# Fitting a nanobody to a helical patch on a histidine kinase

The chemical problem at this site is to cover exposed aliphatic and aromatic side chains while accommodating the acidic and basic ones beside them. The patch is mostly helical and belongs to a histidine kinase from Gammaproteobacteria. All structures and binding effects here are computed estimates, untested by experiment.

The target, possibly one domain of the kinase: MNQPLPQRPENTDGPAVVDSPLTDAECQARKAEFLAMLSHELRTPLSVIKLYVEAIQDGMYDNQDLAFARLDAKFQEFEHLMDELLQRGKE

The starting nanobody: QVQLQESGGGLVQAGGSLRLSCAASGSGISIVTADWDRQAPGKQRELVATIIGDRYIYYADSVKGRFTISRDNAKNTVYLQMNSLKPEDTAVYYCNAEIHDSSGGLDDYWGQGTQVTVSS

Here is the predicted structure of the unmutated complex.
Amino acid sequence: MNQPLPQRPENTDGPAVVDSPLTDAECQARKAEFLAMLSHELRTPLSVIKLYVEAIQDGMYDNQDLAFARLDAKFQEFEHLMDELLQRGKE
Amino acid sequence: QVQLQESGGGLVQAGGSLRLSCAASGSGISIVTADWDRQAPGKQRELVATIIGDRYIYYADSVKGRFTISRDNAKNTVYLQMNSLKPEDTAVYYCNAEIHDSSGGLDDYWGQGTQVTVSS
Repeated sequence: MNQPLPQRPENTDGPAVVDSPLTDAECQARKAEFLAMLSHELRTPLSVIKLYVEAIQDGMYDNQDLAFARLDAKFQEFEHLMDELLQRGKE
Repeated sequence: QVQLQESGGGLVQAGGSLRLSCAASGSGISIVTADWDRQAPGKQRELVATIIGDRYIYYADSVKGRFTISRDNAKNTVYLQMNSLKPEDTAVYYCNAEIHDSSGGLDDYWGQGTQVTVSS
């Protein structure tokens, strides 16, 4: 038997299929919420990175190799968070 | 060996205040960076405040204007003054710090946490 492809968007069989896909306004609101969340979540680690850079420039660390290792760790945390947030946007 | 010990947690009514302390034990040490994190049950751990040296300070937006981080270098102690507490501030609060030890190394240390409960 040839499997029929639905002529309408796939969802579920029966009357519970989404009868009203998101309007353009609802879609734009969800995108705006995602962008606001992304901006907020990334601002925290960026603020901390800037704080470390300022402290290093002012000589708060006795050993520069240790200071830059700490800064690199903060960048790695930022990169991992960014990857996680971008993965959420694909879902 | 260097250890961090938090104290000052407890039960307080909404609108009240608490001061948390994070004391580093050990001779010949100095705190370079200290953070206060918190974790409510079932939630991810979140950064509350950071101090680097004695003047580079960050606060999470949720606590700005209500919480103050500070330090006393003579006592190797970091403080979190928490004012205008809300039920949403209920969590275990953790101190963690980057500390120069007497051998000249710089390592991370973590406290065990102190419970803060804000009743409505």

Every mutation is in the nanobody, and each mutant is compared with the baseline, meaning the best design so far.

## 1. Val32Gly + Tyr56Lys

Basically, Val32Gly + Tyr56Lys pushes predicted binding downward. It strips a side chain from CDR1 and trades a CDR2 ring for a flexible cation. Neither design can be placed reliably on the target, so contacts cannot explain the drop. The starting sequence stays.

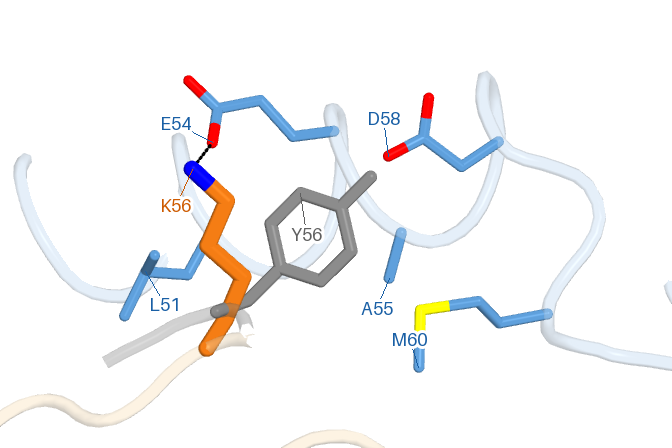
Tyr56Lys, with the old side chain gray, the new one orange, and target Leu51, Glu54, Ala55, Asp58 and Met60 blue. These views use one predicted model apiece and draw its polar contacts as dashes; the text goes by what most predictions agree on, which may be fewer bonds.

## 2. His100Glu

His100Glu versus the baseline: the predicted advantage goes to the baseline. This puts a negative charge in CDR3, but the binding geometry is uncertain before and after, leaving the cause open.

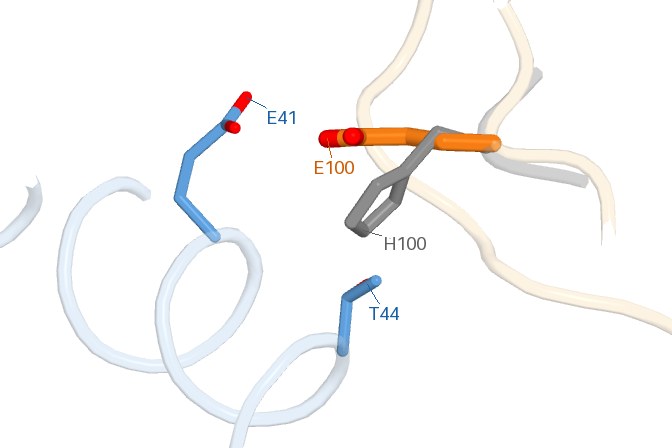
His100Glu near target Glu41 and Thr44, with the old binder superimposed on the new pose.

## 3. Ile29Val + Asp108Pro

Ile29Val + Asp108Pro is predicted to be a far stronger binder and becomes the baseline. The nanobody now takes a well-defined position, with CDR3 Pro108 against target Arg70, while CDR1 Val29 makes no consistent contact. Proline may usefully stiffen CDR3, but the mutations arrive together, so neither earns the credit alone.

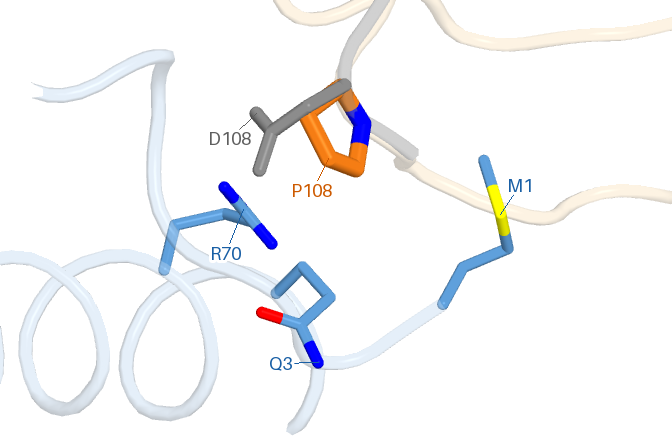
Asp108Pro with target Met1, Gln3 and Arg70, the old binder superimposed on the new pose.

## 4. Asp35Asn

By the model's reckoning, Asp35Asn binds more strongly than the baseline, and it is carried forward. In CDR1, Asp35 forms a salt bridge with target Lys74, whereas Asn35 has no lasting target contact. Losing a bridge does not explain a gain. One possibility is that the neutral amide costs less to desolvate.

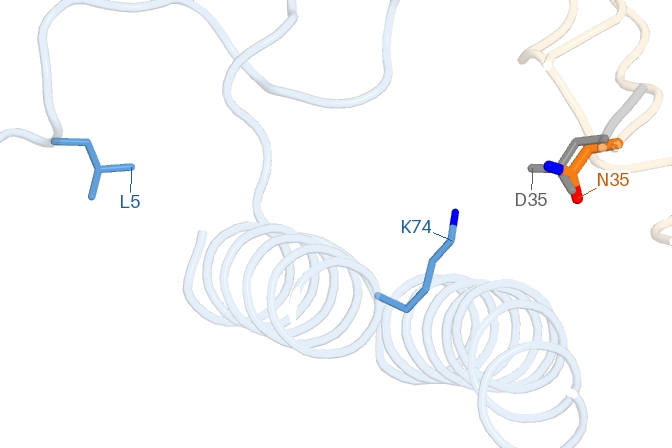
Asp35Asn with target Leu5 and Lys74.

## 5. Asp101Thr

Asp101Thr moves predicted binding essentially nowhere. Neither side chain at this CDR3 position engages the target consistently, which probably explains why removing the charge matters so little. Asp101 stays.

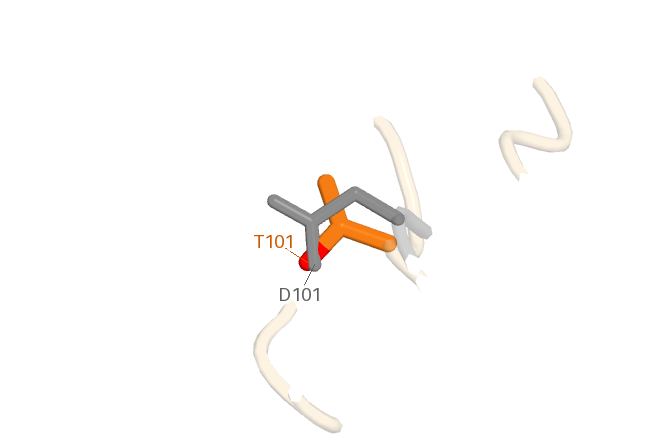
Asp101Thr, with no target residue near enough to draw.

## 6. Tyr58His

Tyr58His versus the baseline is roughly a tie in modeled binding. In CDR2, Tyr58 hydrogen-bonds to target Thr44 and rests against Thr44 and Ser47. The smaller histidine only grazes those two, along with target Val48 and Leu51. The hydrogen bond therefore seems dispensable, though the baseline keeps tyrosine.

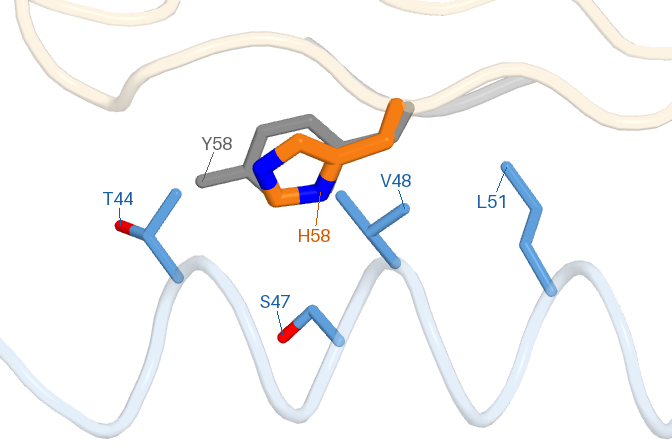
Tyr58His beside target Thr44, Ser47, Val48 and Leu51.

## 7. Ile57Ser + Gly104Asn

As a variant of the baseline, Ile57Ser + Gly104Asn is expected to be a far weaker binder. Beforehand, CDR2 Ile57 just brushes target Leu51, and CDR3 Gly104 does the same with target Leu66. Afterward, the complex has no dependable arrangement. Such light contacts hardly account for the loss. Either mutation might disturb its loop, by removing hydrophobic support or glycine's backbone freedom, and both are dropped.

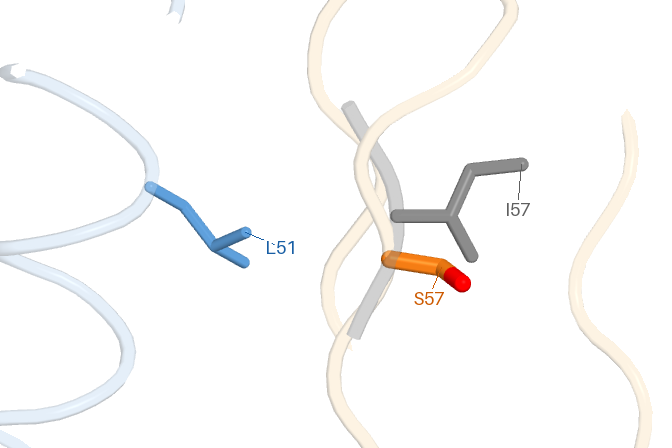
Ile57Ser beside target Leu51.

## 8. Gly53Tyr

The model rates Gly53Tyr a stronger binder, so it joins the baseline. Gly53 in CDR2 scarcely reaches target Met60. Tyrosine lies against Met60 and Tyr61 in the target's loop and hydrogen-bonds to the Met60 backbone, while binder Ile52 gives up its own Met60 contact. The likely benefit is that a ring covers nonpolar surface that glycine cannot.

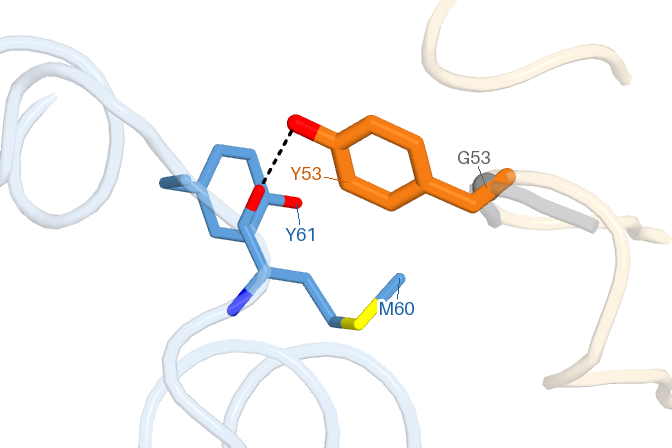
Gly53Tyr with target Met60 and Tyr61.

## 9. Thr50Ile + His100Lys

Basically, Thr50Ile + His100Lys leaves predicted binding where it is. In CDR2, Thr50 skims target Val48 and Leu51, while Ile50 sits against Val48. In CDR3, Lys100 replaces histidine's faint contact with target Leu66 with a salt bridge to target Asp62. Meanwhile, target Leu51 gains contact with binder Tyr58 and loses it with binder Tyr56. The new interactions may be offset by desolvation or rearrangement, and neither mutation is kept.

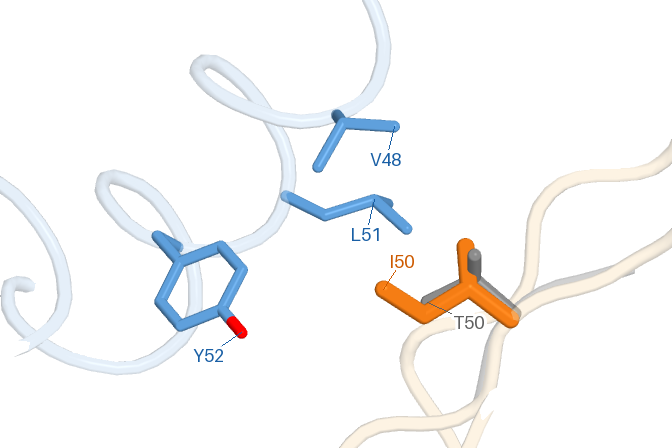
Thr50Ile with target Val48, Leu51 and Tyr52.

## 10. Thr33Pro

Thr33Pro versus the baseline: a large predicted advantage to the baseline. Thr33 in CDR1 only lightly touches target Tyr52 and Tyr61, yet with proline the nanobody's placement becomes uncertain. Proline removes a backbone NH and restricts torsion angles, so a distorted CDR1 is a plausible cause.

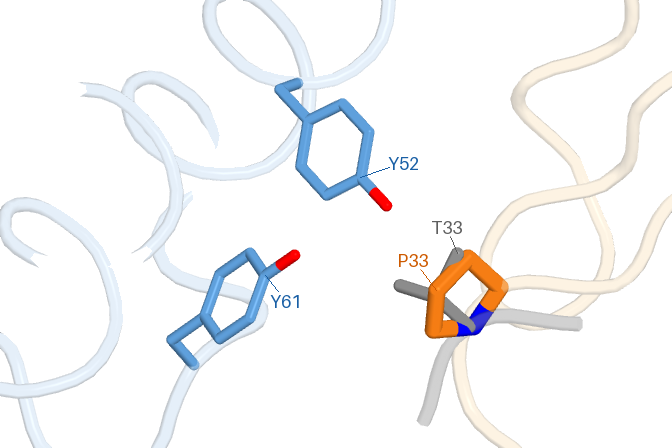
Thr33Pro near target Tyr52 and Tyr61.

## 11. Ile52Phe

Ile52Phe is computed to be a much weaker binder and is discarded. Both side chains at this CDR2 position press against target Leu51 and Tyr52, so the contact partners alone give no explanation. Perhaps the larger, flat ring fits poorly into a space suited to a branched chain.

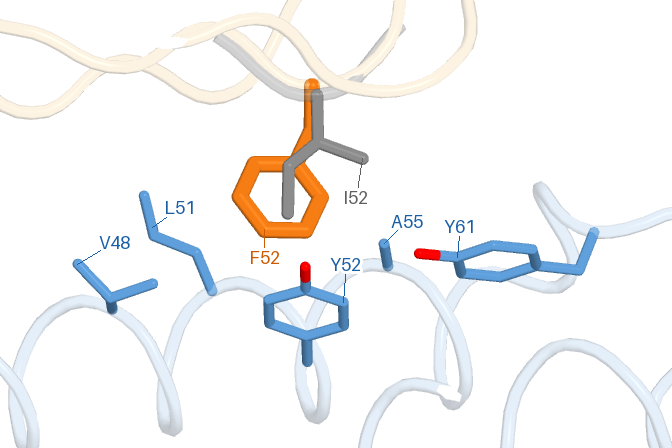
Ile52Phe among target Val48, Leu51, Tyr52, Ala55 and Tyr61.

## 12. Ile52Thr

By the model's reckoning, Ile52Thr binds far more weakly than the baseline. Isoleucine's fit against target Leu51 and Tyr52 gives way to a poorly defined complex. Threonine keeps the branching but is smaller and polar. Taken with phenylalanine, this suggests that the position needs both hydrophobicity and a particular shape. Ile52 stays.

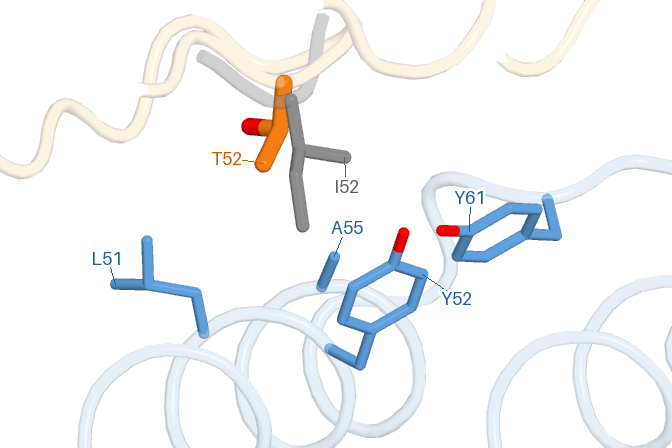
Ile52Thr, overlaid on the baseline pose, with target Leu51, Tyr52, Ala55 and Tyr61.

## 13. Arg55Leu

Arg55Leu pushes predicted binding sharply downward and is not kept. Arg55 in CDR2 forms a salt bridge with target Asp58, and the leucine mutant finds no convincing orientation. A reasonable inference is that a hydrocarbon leaves that carboxylate without a needed partner.

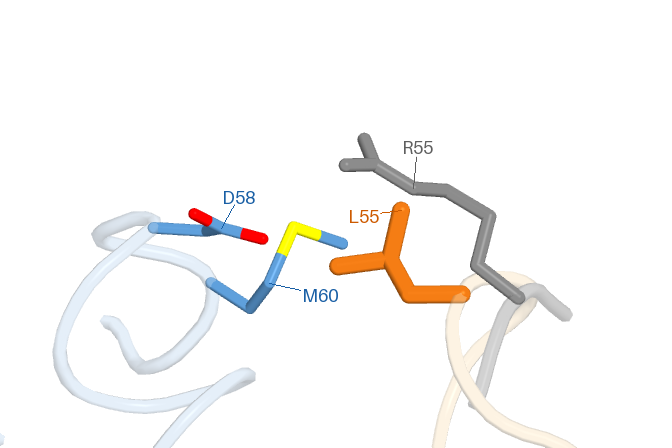
Arg55Leu, overlaid on the baseline pose, with target Asp58 and Met60.

## 14. Ile57Val

Ile57Val against the baseline comes out about even in predicted binding. Both residues make only glancing contact with target Leu51. Valine preserves the branched, nonpolar character of this CDR2 position, which appears sufficient. The baseline retains Ile57.

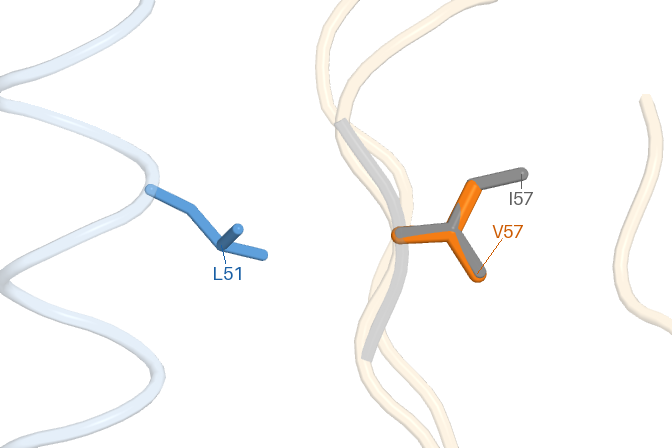
Ile57Val beside target Leu51.

## 15. Arg55Phe

As a variant of the baseline, Arg55Phe is predicted to bind far more weakly. Phenylalanine cannot reproduce the salt bridge to target Asp58, and the binding geometry again becomes unreliable. Since neither aliphatic nor aromatic bulk substitutes, arginine's charge and hydrogen bonding probably matter. Arg55 stays.

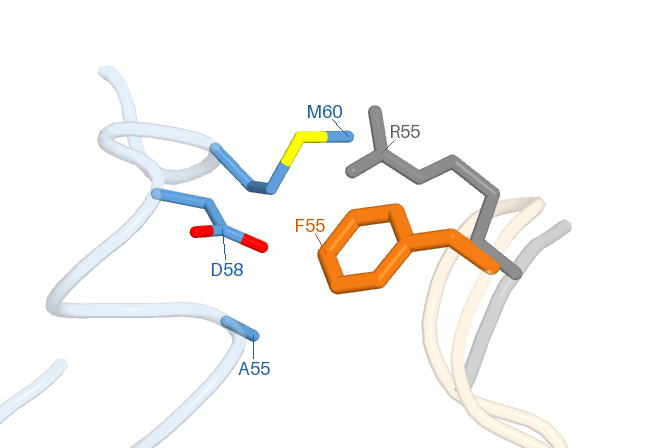
Arg55Phe, overlaid on the baseline pose, with target Ala55, Asp58 and Met60.

## 16. Tyr53Phe

The model makes Tyr53Phe about as good a binder as the baseline. The hydrogen bond to the target's Met60 backbone disappears, but the ring still covers Met60 and Tyr61 and also meets target Ala55. This points to the ring as the useful part of Tyr53, which is retained.

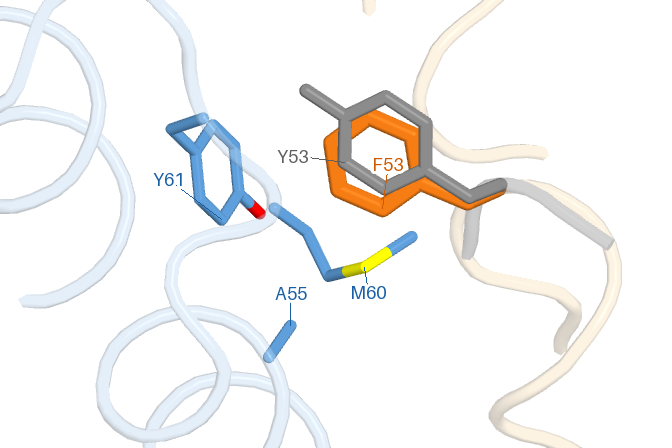
Tyr53Phe with target Ala55, Met60 and Tyr61.

## What this target wants

The best design is Ile29Val + Asp35Asn + Gly53Tyr + Asp108Pro. It has a confidently modeled interface and is predicted to bind far better than the starting nanobody.

Its sequence: QVQLQESGGGLVQAGGSLRLSCAASGSGVSIVTANWDRQAPGKQRELVATIIYDRYIYYADSVKGRFTISRDNAKNTVYLQMNSLKPEDTAVYYCNAEIHDSSGGLDPYWGQGTQVTVSS

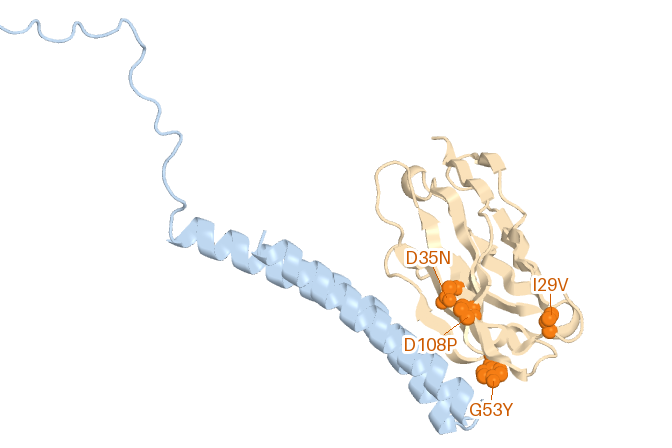
The final complex, with the target pale blue, the binder pale orange, and side chains that differ from the start as orange spheres.

The predictions favor an interface centered on CDR2. They call for a medium-sized aliphatic residue at binder position 52 against target Leu51 and Tyr52, an aromatic ring at 53 over target Met60 and Tyr61, and arginine at 55 paired with target Asp58. Binder Tyr56 also hydrogen-bonds to Asp58 and lies across target Leu51, Glu54, Ala55 and Met60. Binder Tyr58, where histidine is tolerated, joins framework Leu47 at target Thr44.

The other loops extend this footprint. In CDR1, Val32 meets target Tyr61. In CDR3, Glu98 hydrogen-bonds to target Tyr52 and forms a salt bridge with target Arg70, Leu106 contacts target Tyr61, Leu66 and Arg70, and Pro108 leans on Arg70. No single mutation isolates these contributions.

The predictions also prefer asparagine to aspartate at binder position 35, so a salt bridge is no guarantee of a gain. They argue against proline at 33, a bulky ring or small polar residue at 52, and hydrophobic replacements at 55.